Redesigning a minibinder against a Fibrobacter AbiEii/AbiGii toxin family nucleotidyl transferase

Target sequence: MTLDLTTGDAIIPHEIEYMYKCVFDDKMIPIIAYPLENVFAEKLDTIVSRGFANTRTRDFYNVYTLYALKKENVNFETLRIALEATSRRRNTFETLEGYPQILESIKVDLVQNDFWRRFVTKNPFAKGITLPQVLDCAKEILDLTEISSNRSPTA

Starting minibinder, 77 residues: SAEEDELRVRAITADQLVDNQREAAGKEDDPTKVSQAMAIHDAAMQEVKDRAGTATELELLQIEADMFEEVEVLLQQ

All structures and binding effects here were computed, so however believable they seem, none is a measurement.

Round 1. Changing the binder's Gln16 to Trp and Glu72 to Asn left predicted affinity about level. The substitutions added a large aromatic ring to helix 1 and removed a charge from helix 3. Neither version could be placed reliably on the target, so there were no contacts to compare, and the starting sequence remained the best design so far.

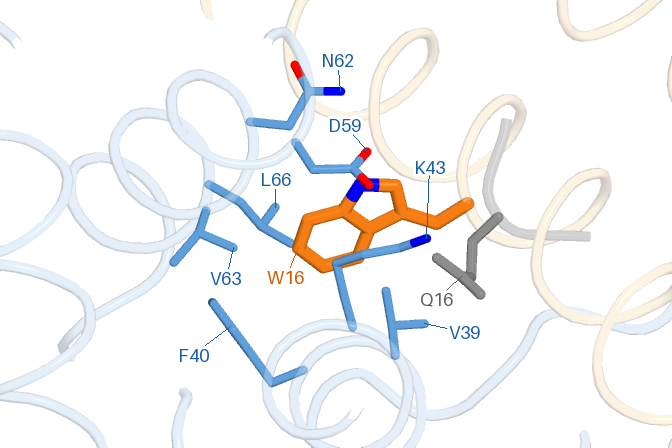
Gln16 to Trp near target Val39, Lys43 and Leu66, with the old side chain gray, the new one orange and target residues blue, as in all the close-ups. The close-ups each come from a single predicted structure, whose polar contacts are dashed; the text follows the consensus of the predictions, so the two can differ.

Round 2. With Val9 to Met and Glu69 to Leu, predicted affinity fell. Helix 1 received a longer, more flexible side chain and helix 3 a hydrophobic one in place of an acid. The binding position stayed uncertain, leaving the drop unexplained.

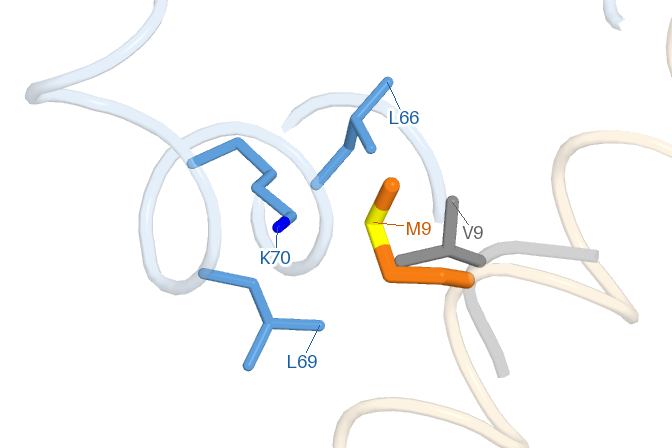
Val9 to Met beside target Leu66, Leu69 and Lys70.

Round 3. Val9 to Leu, together with Gln76 to Lys near the end of helix 3, was predicted to diminish binding. Again no dependable complex emerged. Two losing variants had now enlarged Val9, a hint that it preferred a compact side chain, though each carried a second substitution.

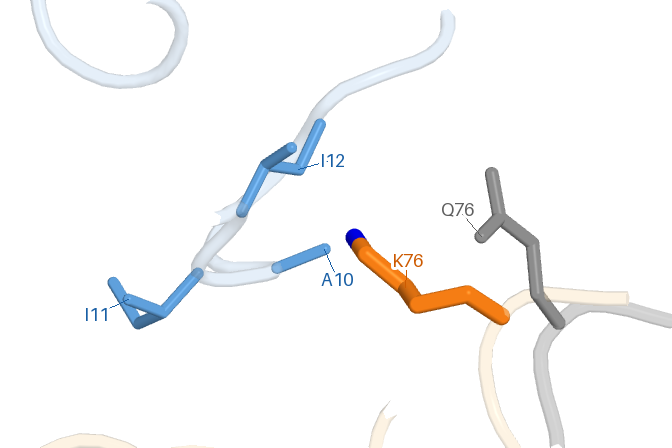
Gln76 to Lys near target Ala10, Ile11 and Ile12, with the old binder laid onto the new pose.

Round 4. Asp15 to Asn in helix 1 and Lys27 to Gln in the following loop made no appreciable difference to predicted binding. Neutralizing this acid and base did not settle the binder onto the target, and neither substitution was kept.

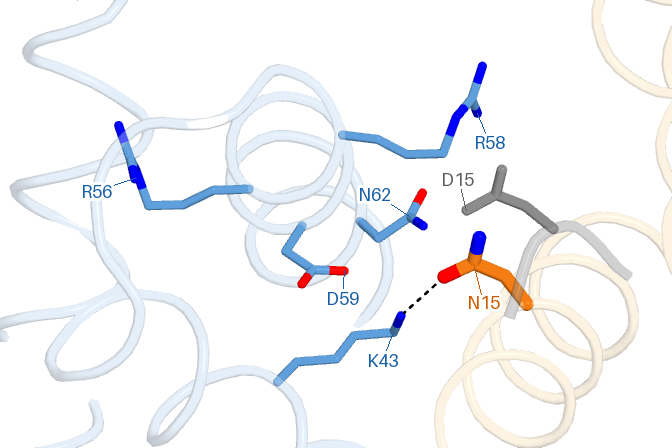
Asp15 to Asn among target Lys43, Arg56, Arg58 and Asp59.

Round 5. Predicted affinity held roughly steady after Thr13 to Ile and Glu69 to Gln. Isoleucine preserved threonine's branching without its hydroxyl, and glutamine preserved glutamate's length without its charge. The arrangement of the two proteins was still unresolved, and the starting sequence stayed.

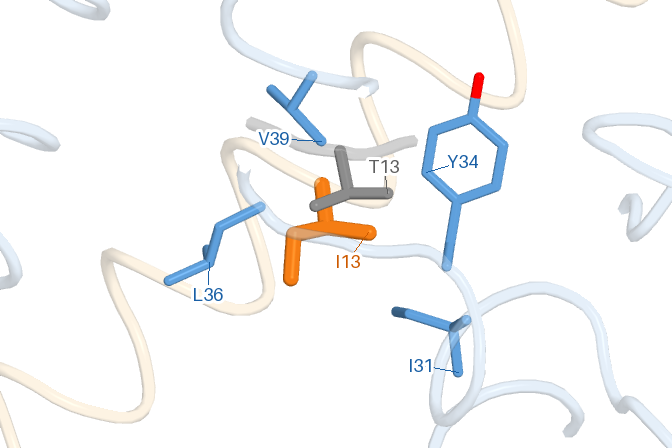
Thr13 to Ile near target Ile31, Tyr34 and Val39.

Round 6. The variant with Glu6 to Ile and Glu28 to Tyr was expected to be a weaker binder. Acids in helix 1 and the loop gave way to more hydrophobic residues, but without a trustworthy complex, no contact could account for the decline.

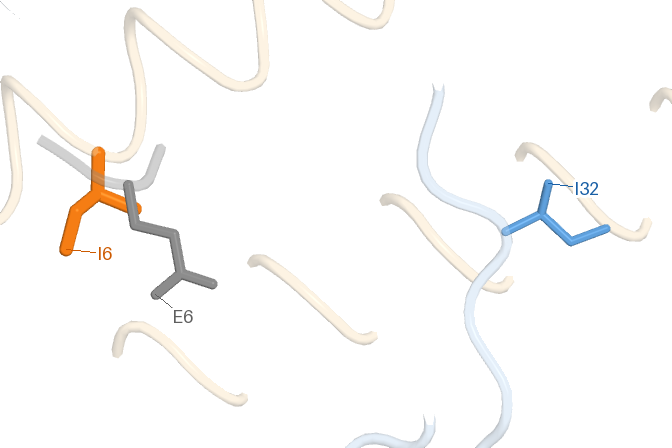
Glu6 to Ile next to target Ile32.

Round 7. Arg10 to Phe and Phe68 to Tyr were predicted to diminish binding. One put a rigid ring in place of a flexible, charged side chain in helix 1, and the other added a hydroxyl in helix 3. Placement remained too uncertain to say which mattered.

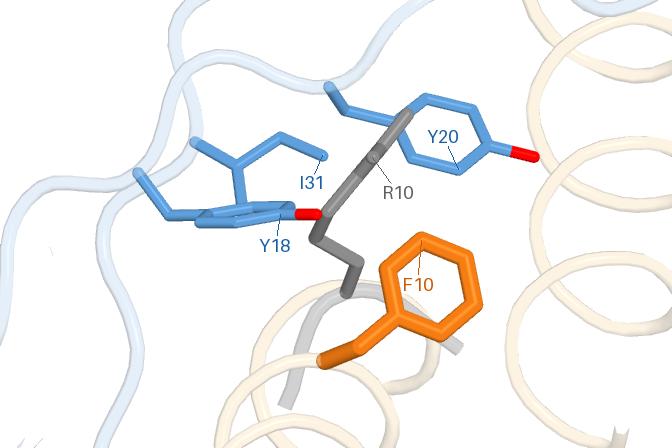
Arg10 to Phe near target Tyr18, Tyr20 and Ile31, with the old binder laid onto the new pose.

Round 8. After Asp19 to Asn and Leu58 to Ala, predicted affinity rose. The binder now had a well-defined position, with Asn19 in helix 1 resting against target Arg56 and hydrogen bonding to it, while Ala58 in helix 3 made no lasting target contact. An amide oxygen is a good acceptor for arginine, but aspartate could also have paired with it, so this bond did not fully explain the gain. Both substitutions were carried into the new best design so far.

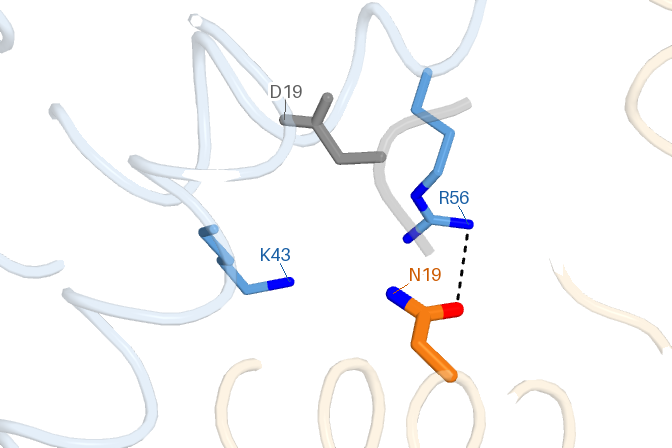
Asp19 to Asn by target Lys43 and Arg56, with the old binder laid onto the new pose.

Round 9. Combining Arg10 to Phe, Ala11 to Leu and Gln21 to Ile, all in helix 1, gave what was expected to be a weaker binder. Arg10 had lain against target Ile31 and Ile32, Gln21 had grazed target Lys27, and Ala11 had no persistent partner. The variant lost its clear placement. As in round 7, phenylalanine may have been a poor stand-in for arginine's flexible chain, although it was never tried alone.

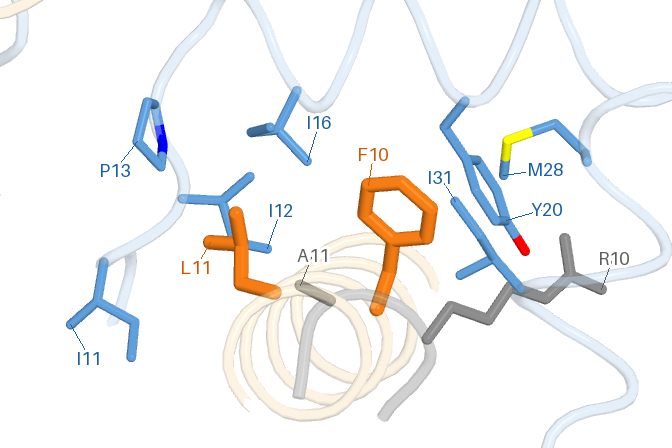
Arg10 to Phe and Ala11 to Leu near target Ile16, Tyr20 and Ile31.

Round 10. Glu64 to Asp and Leu75 to Thr left predicted affinity essentially unchanged. Neither helix 3 position consistently touched the target before or after, yet the binder shifted. Its Gln21 gained contact with target Tyr20 and Cys22 and a hydrogen bond to the backbone of target Val23, while its Asp29 lost a salt bridge to target Arg50. These effects may have cancelled, and the round 8 design was retained.

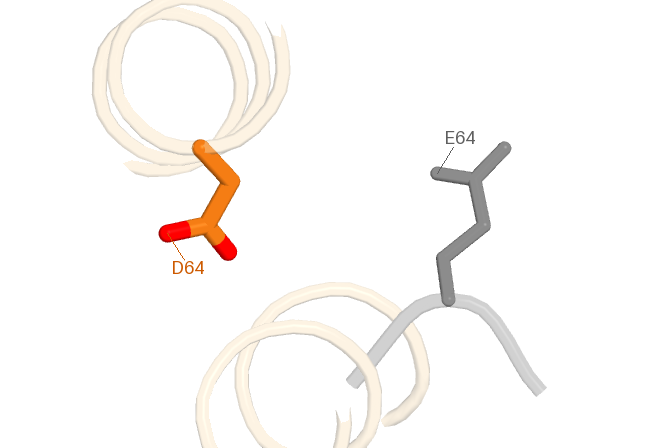
Glu64 to Asp, with the old binder laid onto the new pose and no target residue close enough to draw.

Round 11. Predicted affinity fell sharply with Leu7 to Ile, Arg10 to Leu and Gln16 to Arg. Leu7 had no stable target contact, but Arg10 had leaned on target Ile31 and Ile32, and Gln16 had fitted against target Val39, Glu42 and Lys43, hydrogen bonding to the lysine. No reliable complex survived. Arginine cannot accept that bond and would bring positive charge toward Lys43, a plausible cause, though the other substitutions could have contributed.

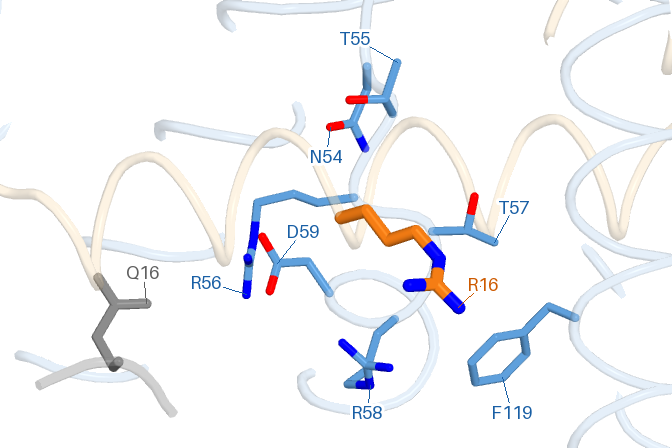
Gln16 to Arg near target Arg56, Arg58 and Asp59, with the variant laid onto the earlier design's pose.

Round 12. Val9 to Asp with Ala14 to Gly was expected to make a much weaker binder. Val9 had nestled against target Leu66, Leu69 and Lys70, and Ala14 against target Ile31; afterward the binder's position was undetermined. Burying a charge beside leucines is costly, and glycine both removes a contacting methyl group and loosens a helix. Taken with rounds 2 and 3, this suggested that position 9 suited something both compact and nonpolar.

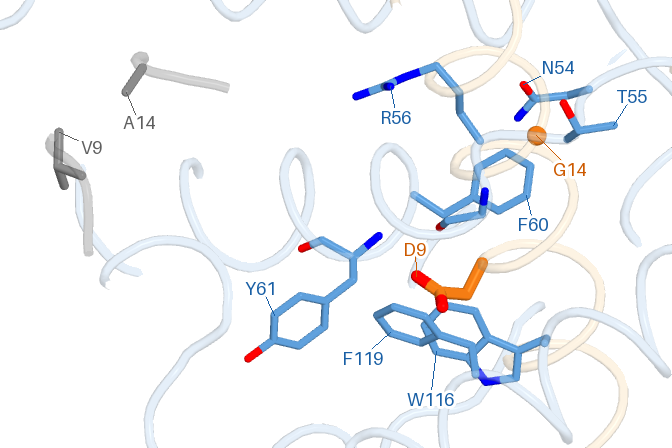
Val9 to Asp and Ala14 to Gly near target Arg56, Phe60 and Tyr61, with the variant laid onto the earlier design's pose.

Round 13. Asp5 to Leu and Asn20 to Lys were predicted to diminish binding greatly. Asp5 had sat against target Leu69, and Asn20 had hydrogen bonded to target Tyr34 and Glu42. The variant could not be positioned with any certainty. Leucine beside leucine and lysine beside glutamate both look reasonable, but the site may have needed the exact reach of asparagine's short amide.

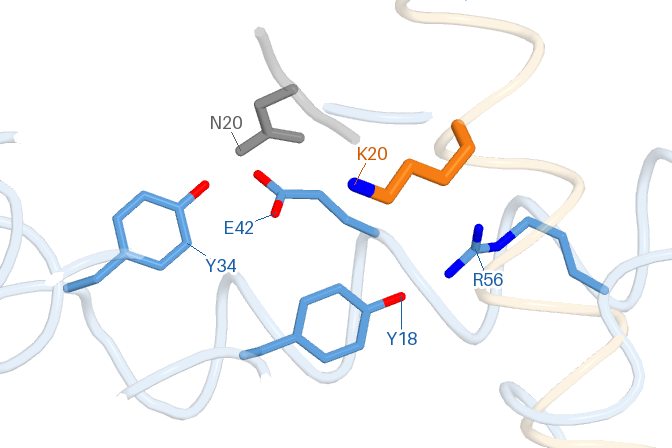
Asn20 to Lys among target Tyr34, Glu42 and Arg56, with the variant laid onto the earlier design's pose.

Round 14. With Asn20 to Ser and Val34 to Ala, predicted affinity fell. The binder's Val34, in helix 2, had no sustained target contact, whereas Asn20 had bridged target Tyr34 and Glu42, and the complex again became ill-defined. Serine was perhaps too short to serve both partners, just as lysine may have been too long, although removing valine could also have disturbed the fold.

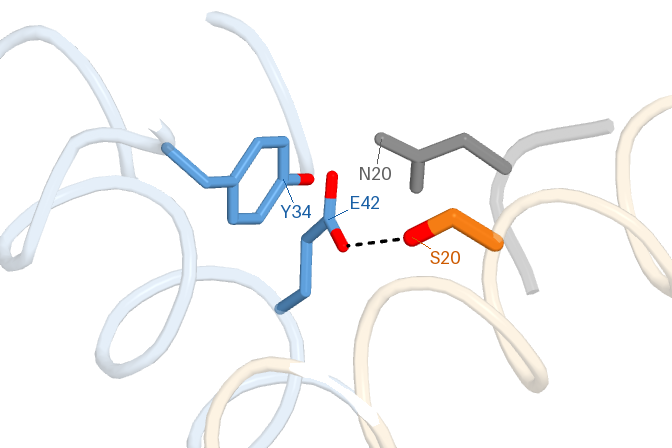
Asn20 to Ser beside target Tyr34 and Glu42.

Round 15. Glu4 to Gln, His41 to Phe and Ala43 to Lys were predicted to boost binding substantially. Position 4 in helix 1 and position 43 in helix 2 had no regular target partner before or after. Phe41, also in helix 2, just brushed target Arg58, where histidine had made no lasting contact, and the binder shifted. So slight a touch did not explain so large a gain; changes in overall charge or helix packing might have helped. All three substitutions joined the best design so far.

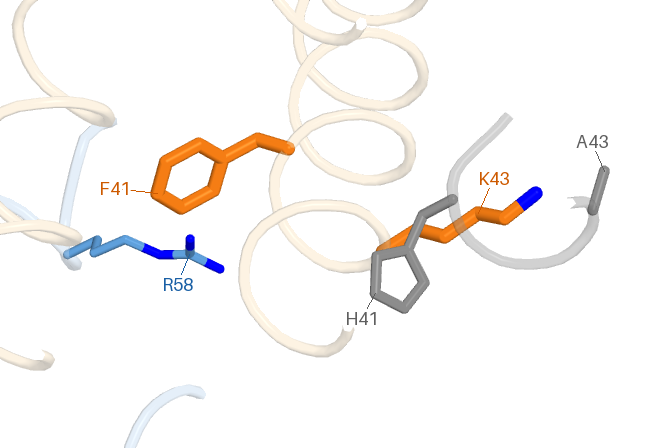
His41 to Phe and Ala43 to Lys with target Arg58, the old binder laid onto the new pose.

Round 16. Ala65 to Val plus Glu72 to Trp sent predicted affinity steeply down. Neither helix 3 residue had been holding the target, yet the variant had no dependable placement. The old contacts offered no explanation, though added bulk, or valine's weaker preference for helices, may have upset the binder's shape.

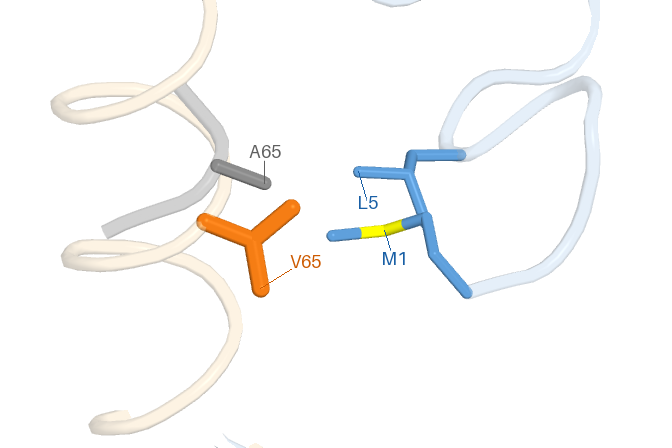
Ala65 to Val near target Met1 and Leu5, with the variant laid onto the earlier design's pose.

Round 17. The design carrying Asp5 to His and Ala24 to Ser was expected to be a far weaker binder. In helix 1, Asp5 had contacted target Leu69 while Ala24 had no steady partner, and after the change the complex was unresolved. Histidine, like leucine in round 13, added bulk and removed an acid near the start of the helix, where negative charge is often stabilizing. That might link the two losses, but neither isolated position 5.

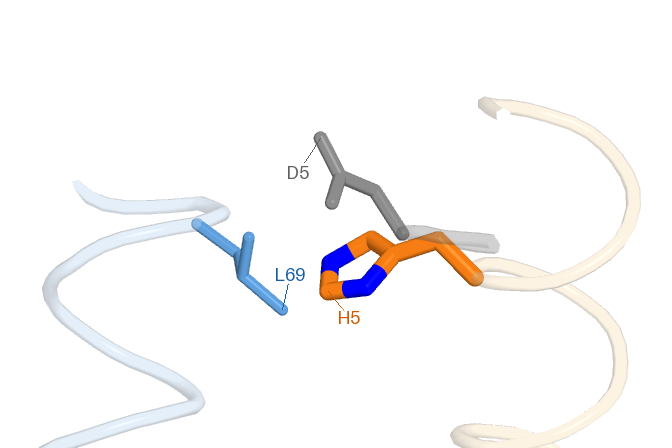
Asp5 to His by target Leu69, with the variant laid onto the earlier design's pose.

Round 18. Predicted affinity fell with Ile12 to Leu, Arg22 to Thr and Glu72 to Leu. In helix 1, Leu12 kept isoleucine's contacts with target Asn62, Thr65 and Leu66, while Thr22 lacked a target partner and no longer held a positive charge near target Arg56. The binder shifted, its Leu72 grazing target Pro13 and its Met38 meeting target Arg58. These contacts did not explain the loss. Leucine's different shape or threonine's low helix propensity may have outweighed any relief from repulsion.

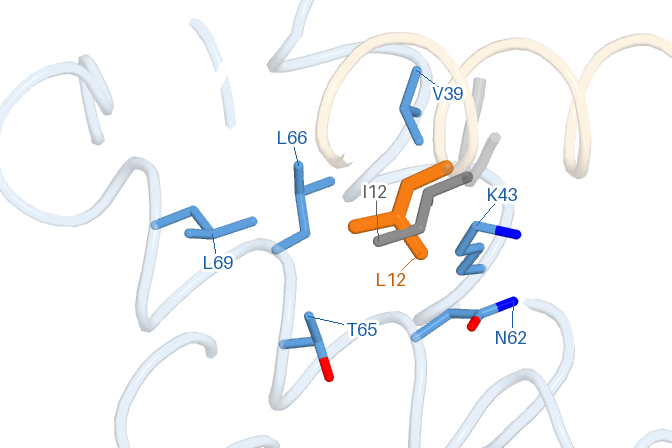
Ile12 to Leu among target Asn62, Thr65 and Leu66.

Round 19. Arg8 to Thr and Arg22 to Leu, both in helix 1, were predicted to boost binding. Thr8 rested on target Leu69 as arginine had. Leu22 made no lasting target contact but removed the like charge near target Arg56, and as the binder shifted, its Gln16 gained a hydrogen bond to that arginine. Reduced repulsion was a reasonable inference, with leucine suiting a helix better than the threonine of round 18, although the effect of Thr8 could not be separated. Both substitutions were kept.

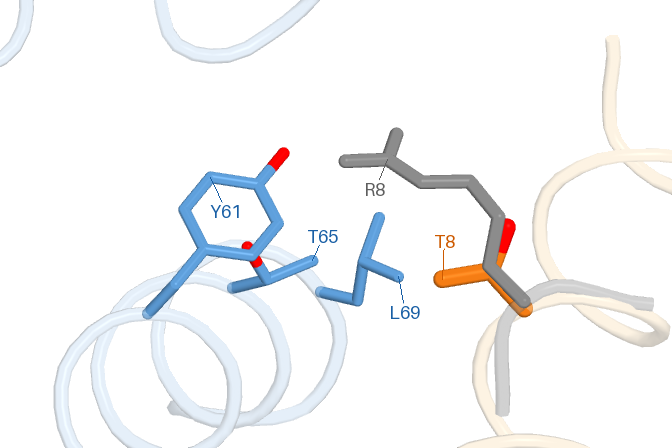
Arg8 to Thr near target Tyr61, Thr65 and Leu69.

The round 19 design was the best overall, and was expected to be a far stronger binder than the start, with a confidently modelled interface. It carried Glu4 to Gln, Arg8 to Thr, Asp19 to Asn, Arg22 to Leu, His41 to Phe, Ala43 to Lys and Leu58 to Ala.

Final sequence: SAEQDELTVRAITADQLVNNQLEAAGKEDDPTKVSQAMAIFDKAMQEVKDRAGTATEAELLQIEADMFEEVEVLLQQ

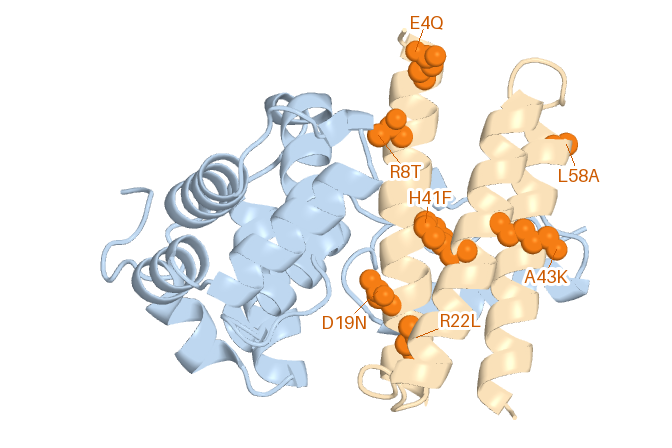
The whole final complex, with the target pale blue, the binder pale orange and side chains that differ from the start shown as orange spheres.

For this target, the predictions favored an interface carried mainly by helix 1, beginning with compact side chains. The binder's Asp5, Thr8 and Val9 gathered around target Leu69, and Val9 and Ile12 covered target Leu66. A second largely hydrophobic patch, target Ile16, Tyr20, Ile31, Tyr34 and Val39, was shared among the binder's Thr13, Leu17 and Gln21, with Glu64 and Phe68 contributing from helix 3.

The modelled polar region favored neutral amides: binder Gln16 hydrogen bonding to target Lys43 and Arg56, Asn19 lying against Arg56, and Asn20 bridging target Tyr34 and Glu42. Binder acids met the surrounding positive charges. Asp15 paired with target Lys43 and Arg58 despite the nearby target Asp59, Glu23 with target Arg89 and Arg90, Asp29 with target Arg50, and Asp42 with target Arg58.

Because substitutions always came in groups, the cautions for individual binder positions remain inferences. The predictions argued against positive charge at 16 or 22, a larger or charged residue at 9, a longer or shorter one at 20, glycine at 14, replacing Asp5 or Arg10, and extra bulk at 65 and 72. They favored keeping the close fit of helix 1 and meeting the target's basic residues with amides and acids.